# Fitting a nanobody to a TPR helical surface

How can a binder cover an oily patch of helix without stranding the polar and charged groups around it? Burying hydrocarbon is favorable, but a polar group that loses water needs a new partner. Our target, a TPR repeat-containing protein from Roseobacteraceae, poses this problem to a nanobody. All structures and outcomes here are computed, and none is a laboratory measurement.

Target sequence: MIFAKANEPQEHIANALNENAVHLKAMGQYAEAEKLFRQALDINRATIGEAHPNYAIGLNNLAMVVKAQVRLDEAETLLRQALDITRATIGDGHPDYAIRLNNLAGVVKAQGRLDEAEPLFRQALDIDRATIGEAHPDYAIRLNNLAGVIQAQGRLAEAETLFRQALDIDRATIGDGHPDYATHLHNLAVLLVKLDRPEEARPMFVQALAIFQAILPADHPNIAGVENHIANLPPAAN

Starting nanobody: QVQLVESGGGLVQAGGSLRLSCAASGSSKSINNMGWYRQAPGKQRELVAAIDKGDVTYYADSVKGRFTLSRDNAKNTVYLQMNSLKPEDTAVYYCNVGSGGNYWGQGTQVTVSS

The two are predicted to dock like this:
């Protein structure tokens, strides 16, 4: 595959736009982030073309902001394009392909197409196992995401096993103070409430809240989400 | 803006007790969500205990049953009662508070001798 000729000043502008958009997305400012991702994507199309792995990264980033705004059909179209370009350029055994599959599966799950989402999550997991290995934090992310679709299908015991496997990897790699650990812990706590085990879930929510509070802005959606789950817990047992 | 002052650290023999406090000043808002962290030399900072605005608590496995959080809303202060202290509890202890922002204290040293 021959990639576009050097146009380094415009590529520096596209990179800066992407970095700013990532920060805006992290702050929950999705419409502003989308605007910048689209500008970067336009620059990349004009410089490196659409048959380039960096164009697929641009499509992926745009899709995730579009998904956050609940435009799921558009997000799916963008992610399928990114998946096709990634396969055609760097192959379907590359960890970036697993990222595209994982994100596509998340959109398909959000559309309620759970039976279609599960194989996509499992394929991403298989690629990661074969490339980055099972002791990598990204493998924990894949396990957590698979557990989410398994939970949505009502297979709650299997979901608990997957969530706990993800947490074990996190503790061994990124530690129990990392925001990814807090996210995965929060998801397990939500499942435990569905399993009628709220007393086990209570300290997990408080731990996740403390971790998020230590590193995120006070108005971050993750903090509000955990606080809402705590507020909706059944009364504590005497 | 909120300023946090940790106090109550010191040197204690193994098996002894200390009570740490985290007092907030410079804000009209009470302490709602609070975490105690510790950092031993050469180690990463770790969450030890946390309490939310509804008094739901979390304790790390290493301290569960030995450490107890409590709150005095009139003094805008949260306490960490540390009993049965072990040498591995030796660390600088920091409080972190979410109250319209993310605030950290400067730390208080706890040293547990064998």
């Amino acid at each position: 595959m021959i990639f576009a000729k050097a146009n380094e000043p415009q590529e520096h502008i596209a990179n800066a736009l992407n970095e700013n958009a990532v920060h805006l997305k992290a702050m929950g400012q999705y419409a502003e982030a989308e605007k910048l991702f689209r500008q970067a994507l336009d620059i990349n199309r004009a410089t490196i073309g659409e048959a380039h792995p960096n164009y697929a990264i641009g499509l992926n980033n745009l899709a995730m902001v579009v998904k956050a705004q609940v435009r799921l059909d558009e997000a799916e179209t963008l992610l399928r394009q990114a998946l096709d370009i990634t396969r055609a350029t760097i192959g379907d055994g590359h960890p970036d392909y697993a990222i595209r599959l994982n994100n596509l599966a998340g959109v398909v799950k959000a559309q309620g197409r759970l039976d279609e989402a599960e194989p996509l999550f499992r394929q991403a997991l298989d690629i990661d196992r074969a490339t980055i290995g099972e002791a990598h934090p990204d493998y924990a992310i894949r396990l957590n995401n698979l557990a989410g679709v398994i939970q949505a299908q009502g297979r709650l015991a299997e979901a608990e096993t997957l969530f706990r496997q993800a947490l074990d990897i996190d503790r061994a790699t990124i530690g129990d103070g990392h925001p990814d650990y807090a996210t995965h812990l929060h998801n397990l706590a939500v499942l435990l409430v569905k399993l009628d085990r709220p007393e086990e879930a209570r300290p997990m929510f408080v731990q996740a809240l403390a971790i998020f509070q230590a590193i995120l802005p006070a108005d971050h959606p993750n903090i509000a989400g955990v606080e809402n789950h705590i507020a909706n817990l059944p009364p504590a047992a005497n | 803006q909120v300023q946090l002052v940790e106090s109550g650290g010191g040197l204690v023999q193994a098996g002894g007790s200390l009570r740490l406090s985290c007092a907030a000043s410079g804000s009209s808002k009470s302490i709602n969500n609070m975490g105690w962290y510790r950092q031993a030399p050469g180690k990463q900072r770790e969450l030890v205990a946390a309490i939310d605005k509804g008094d739901v608590t979390y304790y790390a496995d290493s301290v569960k049953g030995r450490f107890t959080l409590s709150r005095d809303n009139a003094k805008n202060t949260v306490y960490l009662q540390m009993n049965s202290l072990k040498p591995e509890d030796t660390a600088v202890y920091y409080c972190n508070v979410g109250s319209g922002g993310n605030y950290w204290g400067q730390g208080t040293q706890v040293t547990v001798s064998s």

Numbering runs sequentially along each chain, without an antibody scheme. Substitutions are always in the binder, and each mutant is built on and compared with the incumbent, the best design so far. The starting nanobody has no reliably modelled pose.

## V56I, Y58E and V97I

Q: What if two valines, in CDR2 and CDR3, grow slightly while CDR2's Y58 becomes an acid? None has known contacts.

A: The predicted effect is negative. No dependable pose emerges to tell us why.

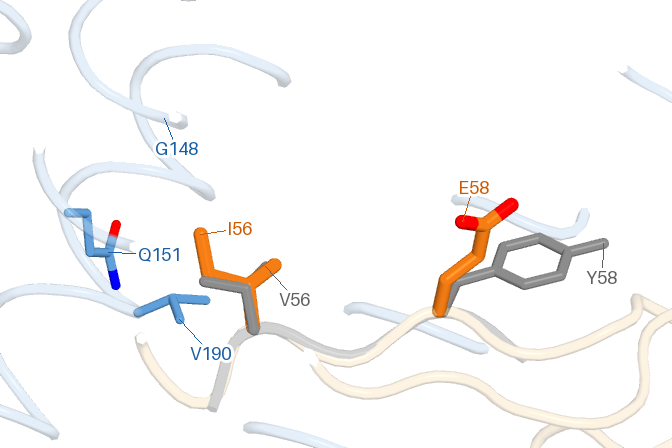
Y58E and V56I near target G148, Q151 and V190, with the old binder overlaid on the new pose, old side chains gray, new ones orange and target residues blue. Throughout, dashed lines are the polar contacts of just the one model drawn; only those that persist from model to model count as bonds in the text.

## M34W, V56T and G100A

Q: Suppose we add a bulky ring to CDR1, a hydroxyl to CDR2 and a methyl to CDR3?

A: This is predicted to impair binding. The nanobody's placement remains uncertain.

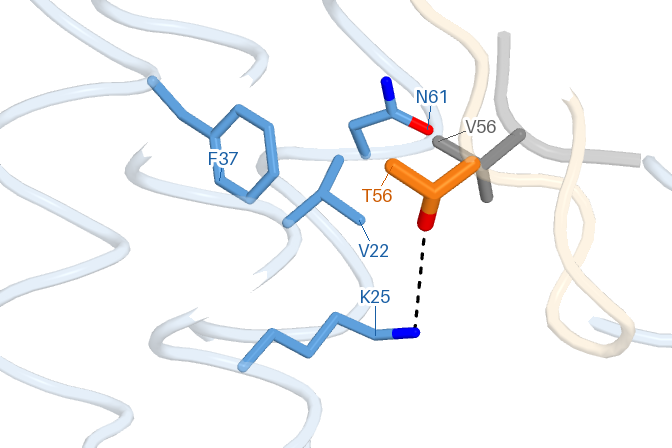
V56T near target V22, K25, F37 and N61, with the old binder overlaid on the new pose.

## Y58V and G98Y

Q: What about removing a tyrosine from CDR2 and placing one in CDR3?

A: The pair is predicted to be deleterious, again without trustworthy contacts to interpret.

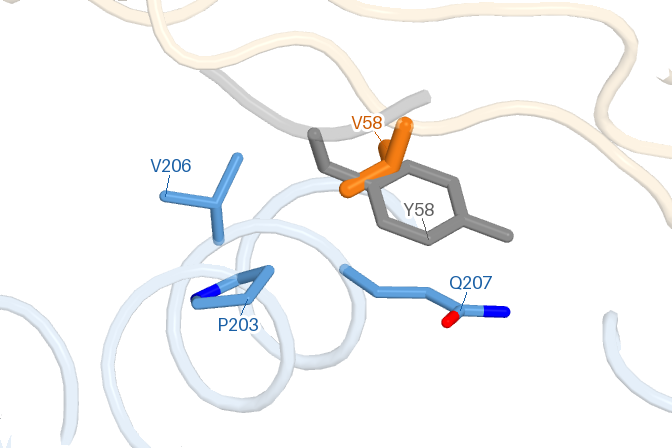
Y58V with target P203, V206 and Q207.

## G54R

Q: How does a long, positive side chain fare in place of a flexible CDR2 glycine?

A: Its predicted effect is negative, and the pose stays unresolved.

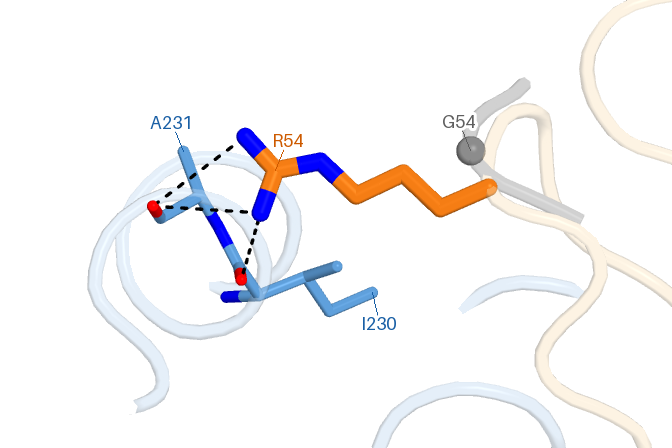
G54R with target I230 and A231.

## M34S, D52Y and N102H

Q: What happens when CDR1 takes a serine, CDR2 trades an acid for tyrosine, and CDR3 takes a histidine?

A: Together they are predicted to impair binding, for reasons we cannot see. The starting design is still the incumbent.

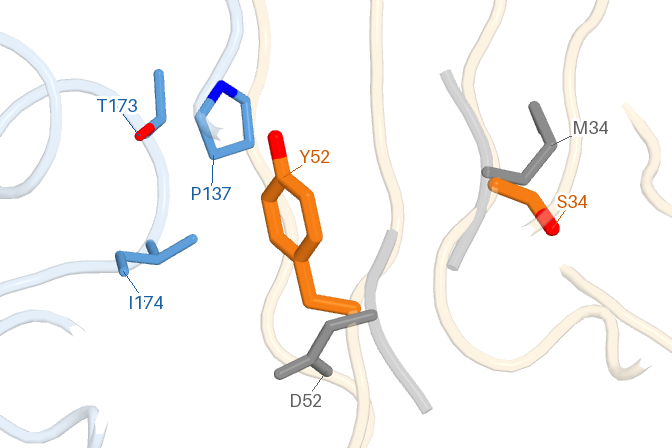
D52Y and M34S near target P137, T173 and I174, with the old binder overlaid on the new pose.

## V56D

Q: V56 in CDR2 has no established partner. What if it becomes a carboxylate?

A: The predicted effect is strongly positive, and this mutant becomes the incumbent. A confident pose appears, with D56 lying against target R202 and forming a salt bridge. That charge pair, which valine, isoleucine and threonine cannot make, probably anchors the nanobody.

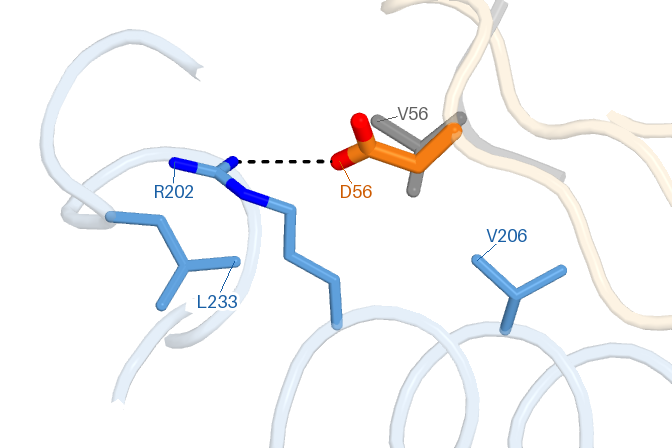
V56D with target R202, V206 and L233.

## Y58L and N96G

Q: Binder Y58 rests on target V206 and Q207, hydrogen bonding to the latter, while CDR3's N96 meets target A214. What do leucine and glycine do there?

A: They are predicted to impair binding severely. The pose is no longer reliable. Lost packing is a plausible cause, though either substitution could be responsible.

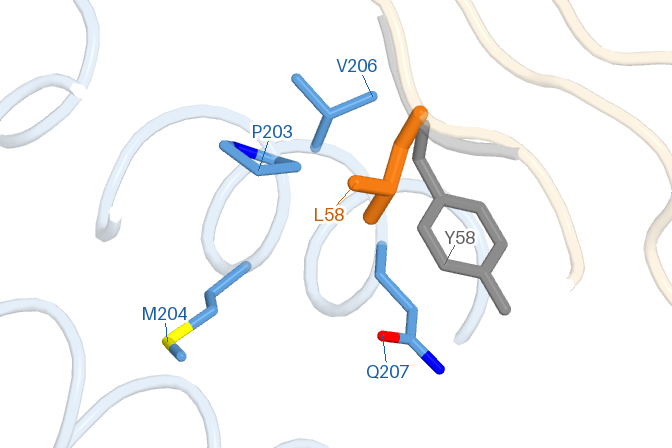
Y58L superimposed near target P203, V206 and Q207.

## N33Y, G101L and N102D

Q: CDR1's N33 contacts target L209 and Q213 and hydrogen bonds to E227. In CDR3, G101 grazes target A218, and N102 sits against A214, bonding to the backbone of Q213 and A214. What if the first two grow and the third turns acidic?

A: The combination is predicted to be highly deleterious, and confidence in the pose disappears. Crowding may contribute, as may aspartate's inability to donate hydrogen bonds to backbone carbonyls.

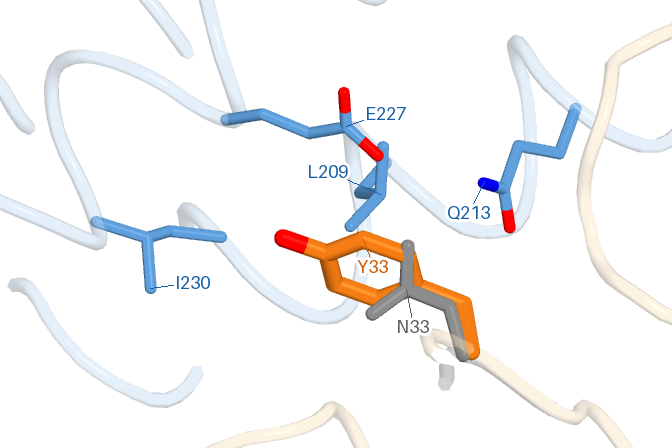
N33Y superimposed near target L209, Q213, E227 and I230.

## I51V and T57M

Q: In CDR2, I51 only brushes target V206, and T57 brushes P203 and V206. What follows from shortening one and lengthening the other?

A: The predicted effect is strongly negative. The same faint contacts persist, so they offer no explanation.

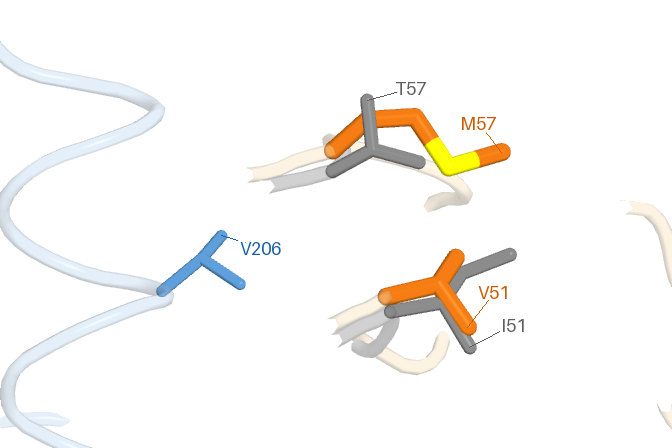
T57M and I51V with target V206.

## N33T, A50F and N96I

Q: Binder N33 touches target L209, Q213 and E227, N96 touches A214, and CDR2's A50 lies just within reach of V206 and A210. How do two branched residues and a phenyl ring fare?

A: They are predicted to impair binding greatly, leaving no settled pose. Phenylalanine may overfill the space at 50, but we cannot separate that from the loss of the asparagines.

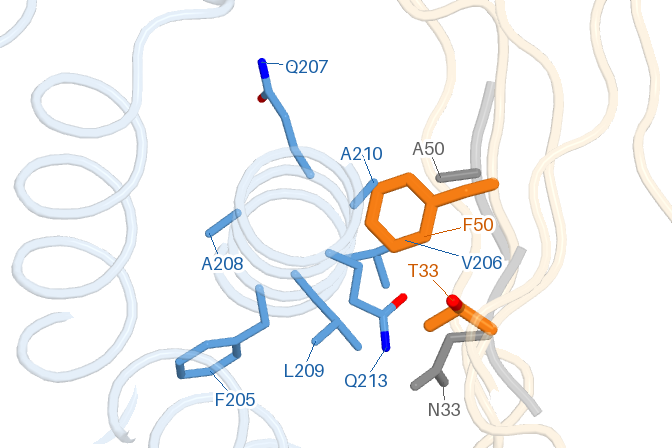
N33T and A50F superimposed near target V206, L209, A210 and Q213.

## T57I

Q: What if T57 alone, still skimming target P203 and V206, swaps its hydroxyl for hydrocarbon?

A: This is predicted to be deleterious. Contacts are unchanged and do not explain it, although the extra hydrocarbon evidently finds no new packing.

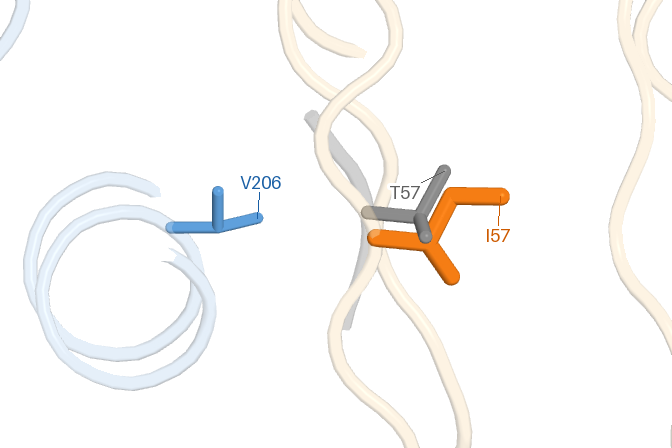
T57I with target V206.

## N32R, N33V and G54R

Q: N32 in CDR1 and G54 in CDR2 lack steady contacts, while N33 lies on target L209 and Q213 and bonds to E227. What do two arginines and a valine bring?

A: The set is predicted to be beneficial and joins D56 in a new incumbent. R32 lies along target L209, I223 and E227, forming a salt bridge with the glutamate. V33 covers target L209, A210 and Q213, and its backbone hydrogen bonds to Q213. R54 bonds to the target backbone at I230, L233 and P234, despite the like charge of R202 nearby. Binder N96 and the G98 backbone also gain bonds to Q213, while binder D52 leaves V206.

The likely logic is a division of labor, with arginine satisfying the acid and valine covering hydrocarbon. No single substitution can take the credit, and G54R alone was unfavorable in the starting design.

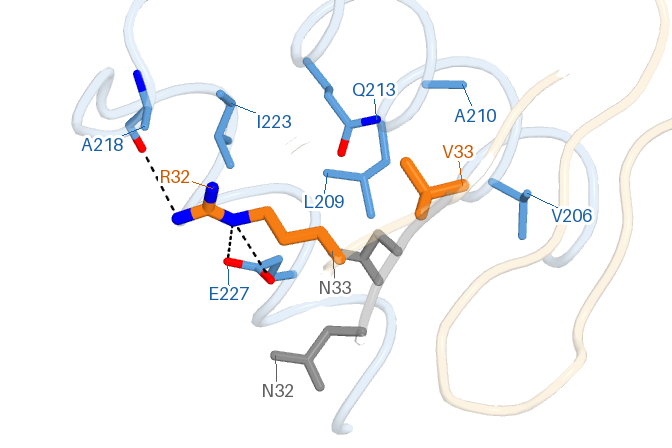
N33V and N32R with target L209, A210, Q213, I223 and E227.

## A50F, G98E and N102L

Q: Binder A50 grazes target V206 and A210, the G98 backbone bonds to Q213, and N102 bonds to the A214 backbone. What about phenylalanine, glutamate and leucine, respectively?

A: The predicted effect is sharply negative, and the pose becomes uncertain. Leucine lacks asparagine's bonding amide, and the other two may crowd the interface. Both mutants containing A50F fare badly, but neither isolates it.

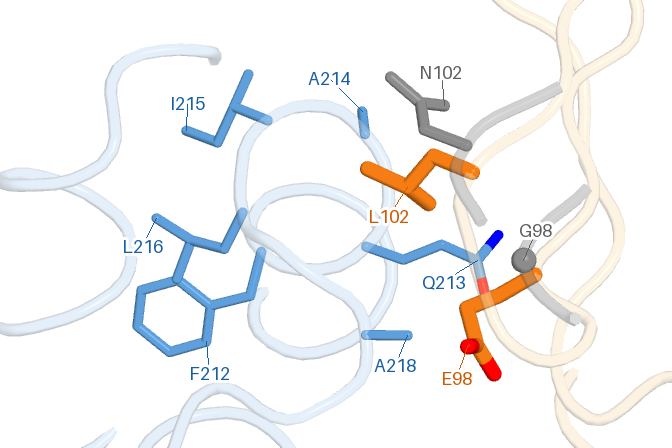
N102L and G98E superimposed near target Q213, A214, L216 and A218.

## K53R and Y58F

Q: CDR2's K53 has no steady partner, while Y58 lies on target V206 and Q207 and bonds to Q207. What if lysine becomes arginine and the ring loses its hydroxyl?

A: The pair is predicted to improve binding and is kept. R53 forms a salt bridge with target E227. F58 gives up the hydrogen bond but covers target P203 as well as V206 and Q207. In CDR3, S99 now contacts target P217 and bonds to the Q213 and L216 backbone, while the bonds from G98 and N102 lapse. Charge pairing, ring packing or this rearrangement could each contribute.

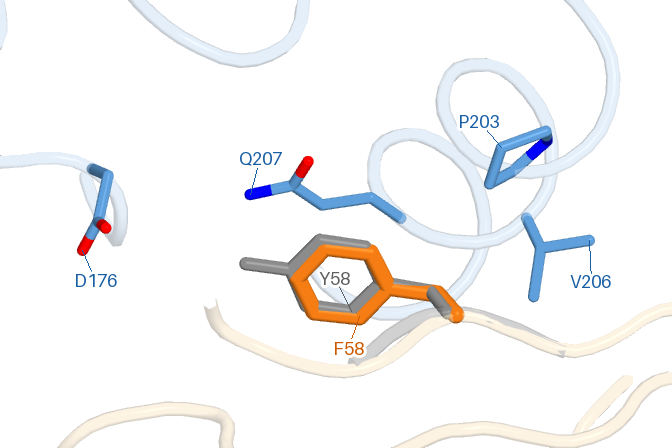
Y58F with target P203, V206 and Q207.

## The resulting design

This last incumbent is the best overall, with a confident interface and far better predicted binding than the start. It carries N32R, N33V, K53R, G54R, V56D and Y58F.

Final nanobody: QVQLVESGGGLVQAGGSLRLSCAASGSSKSIRVMGWYRQAPGKQRELVAAIDRRDDTFYADSVKGRFTLSRDNAKNTVYLQMNSLKPEDTAVYYCNVGSGGNYWGQGTQVTVSS

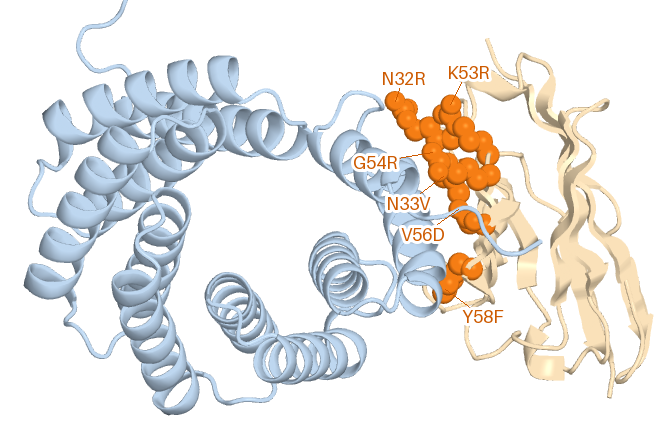
The final complex, with the target pale blue, the binder pale orange and side chains that differ from the start as orange spheres.

## What this target wants

The predictions favor complementary charges flanking a snug, largely nonpolar center. The clearest preference is aspartate at binder position 56, facing target R202. On the other flank, supported only by grouped substitutions, they favor arginines at 32 and 53 for target E227, with binder R54 reaching the I230 backbone.

Between these, the favored design puts a compact valine at 33 over target L209 and A210, and an aromatic ring at 58 over P203, V206 and Q207. Small polar binder residues, N96 and S99, satisfy target Q213 and the following loop's backbone. The framework helps too: Y37 bonds to the target's A210 backbone, L47 covers Q207 and A210, and W104 rests on A214.

The predictions discourage replacing binder T57 with a larger hydrophobic residue. More tentatively, since these changes came in groups, they argue against bulk at 33, 50, 98 or 101, losing the ring at 58, and removing the amides at 96 and 102.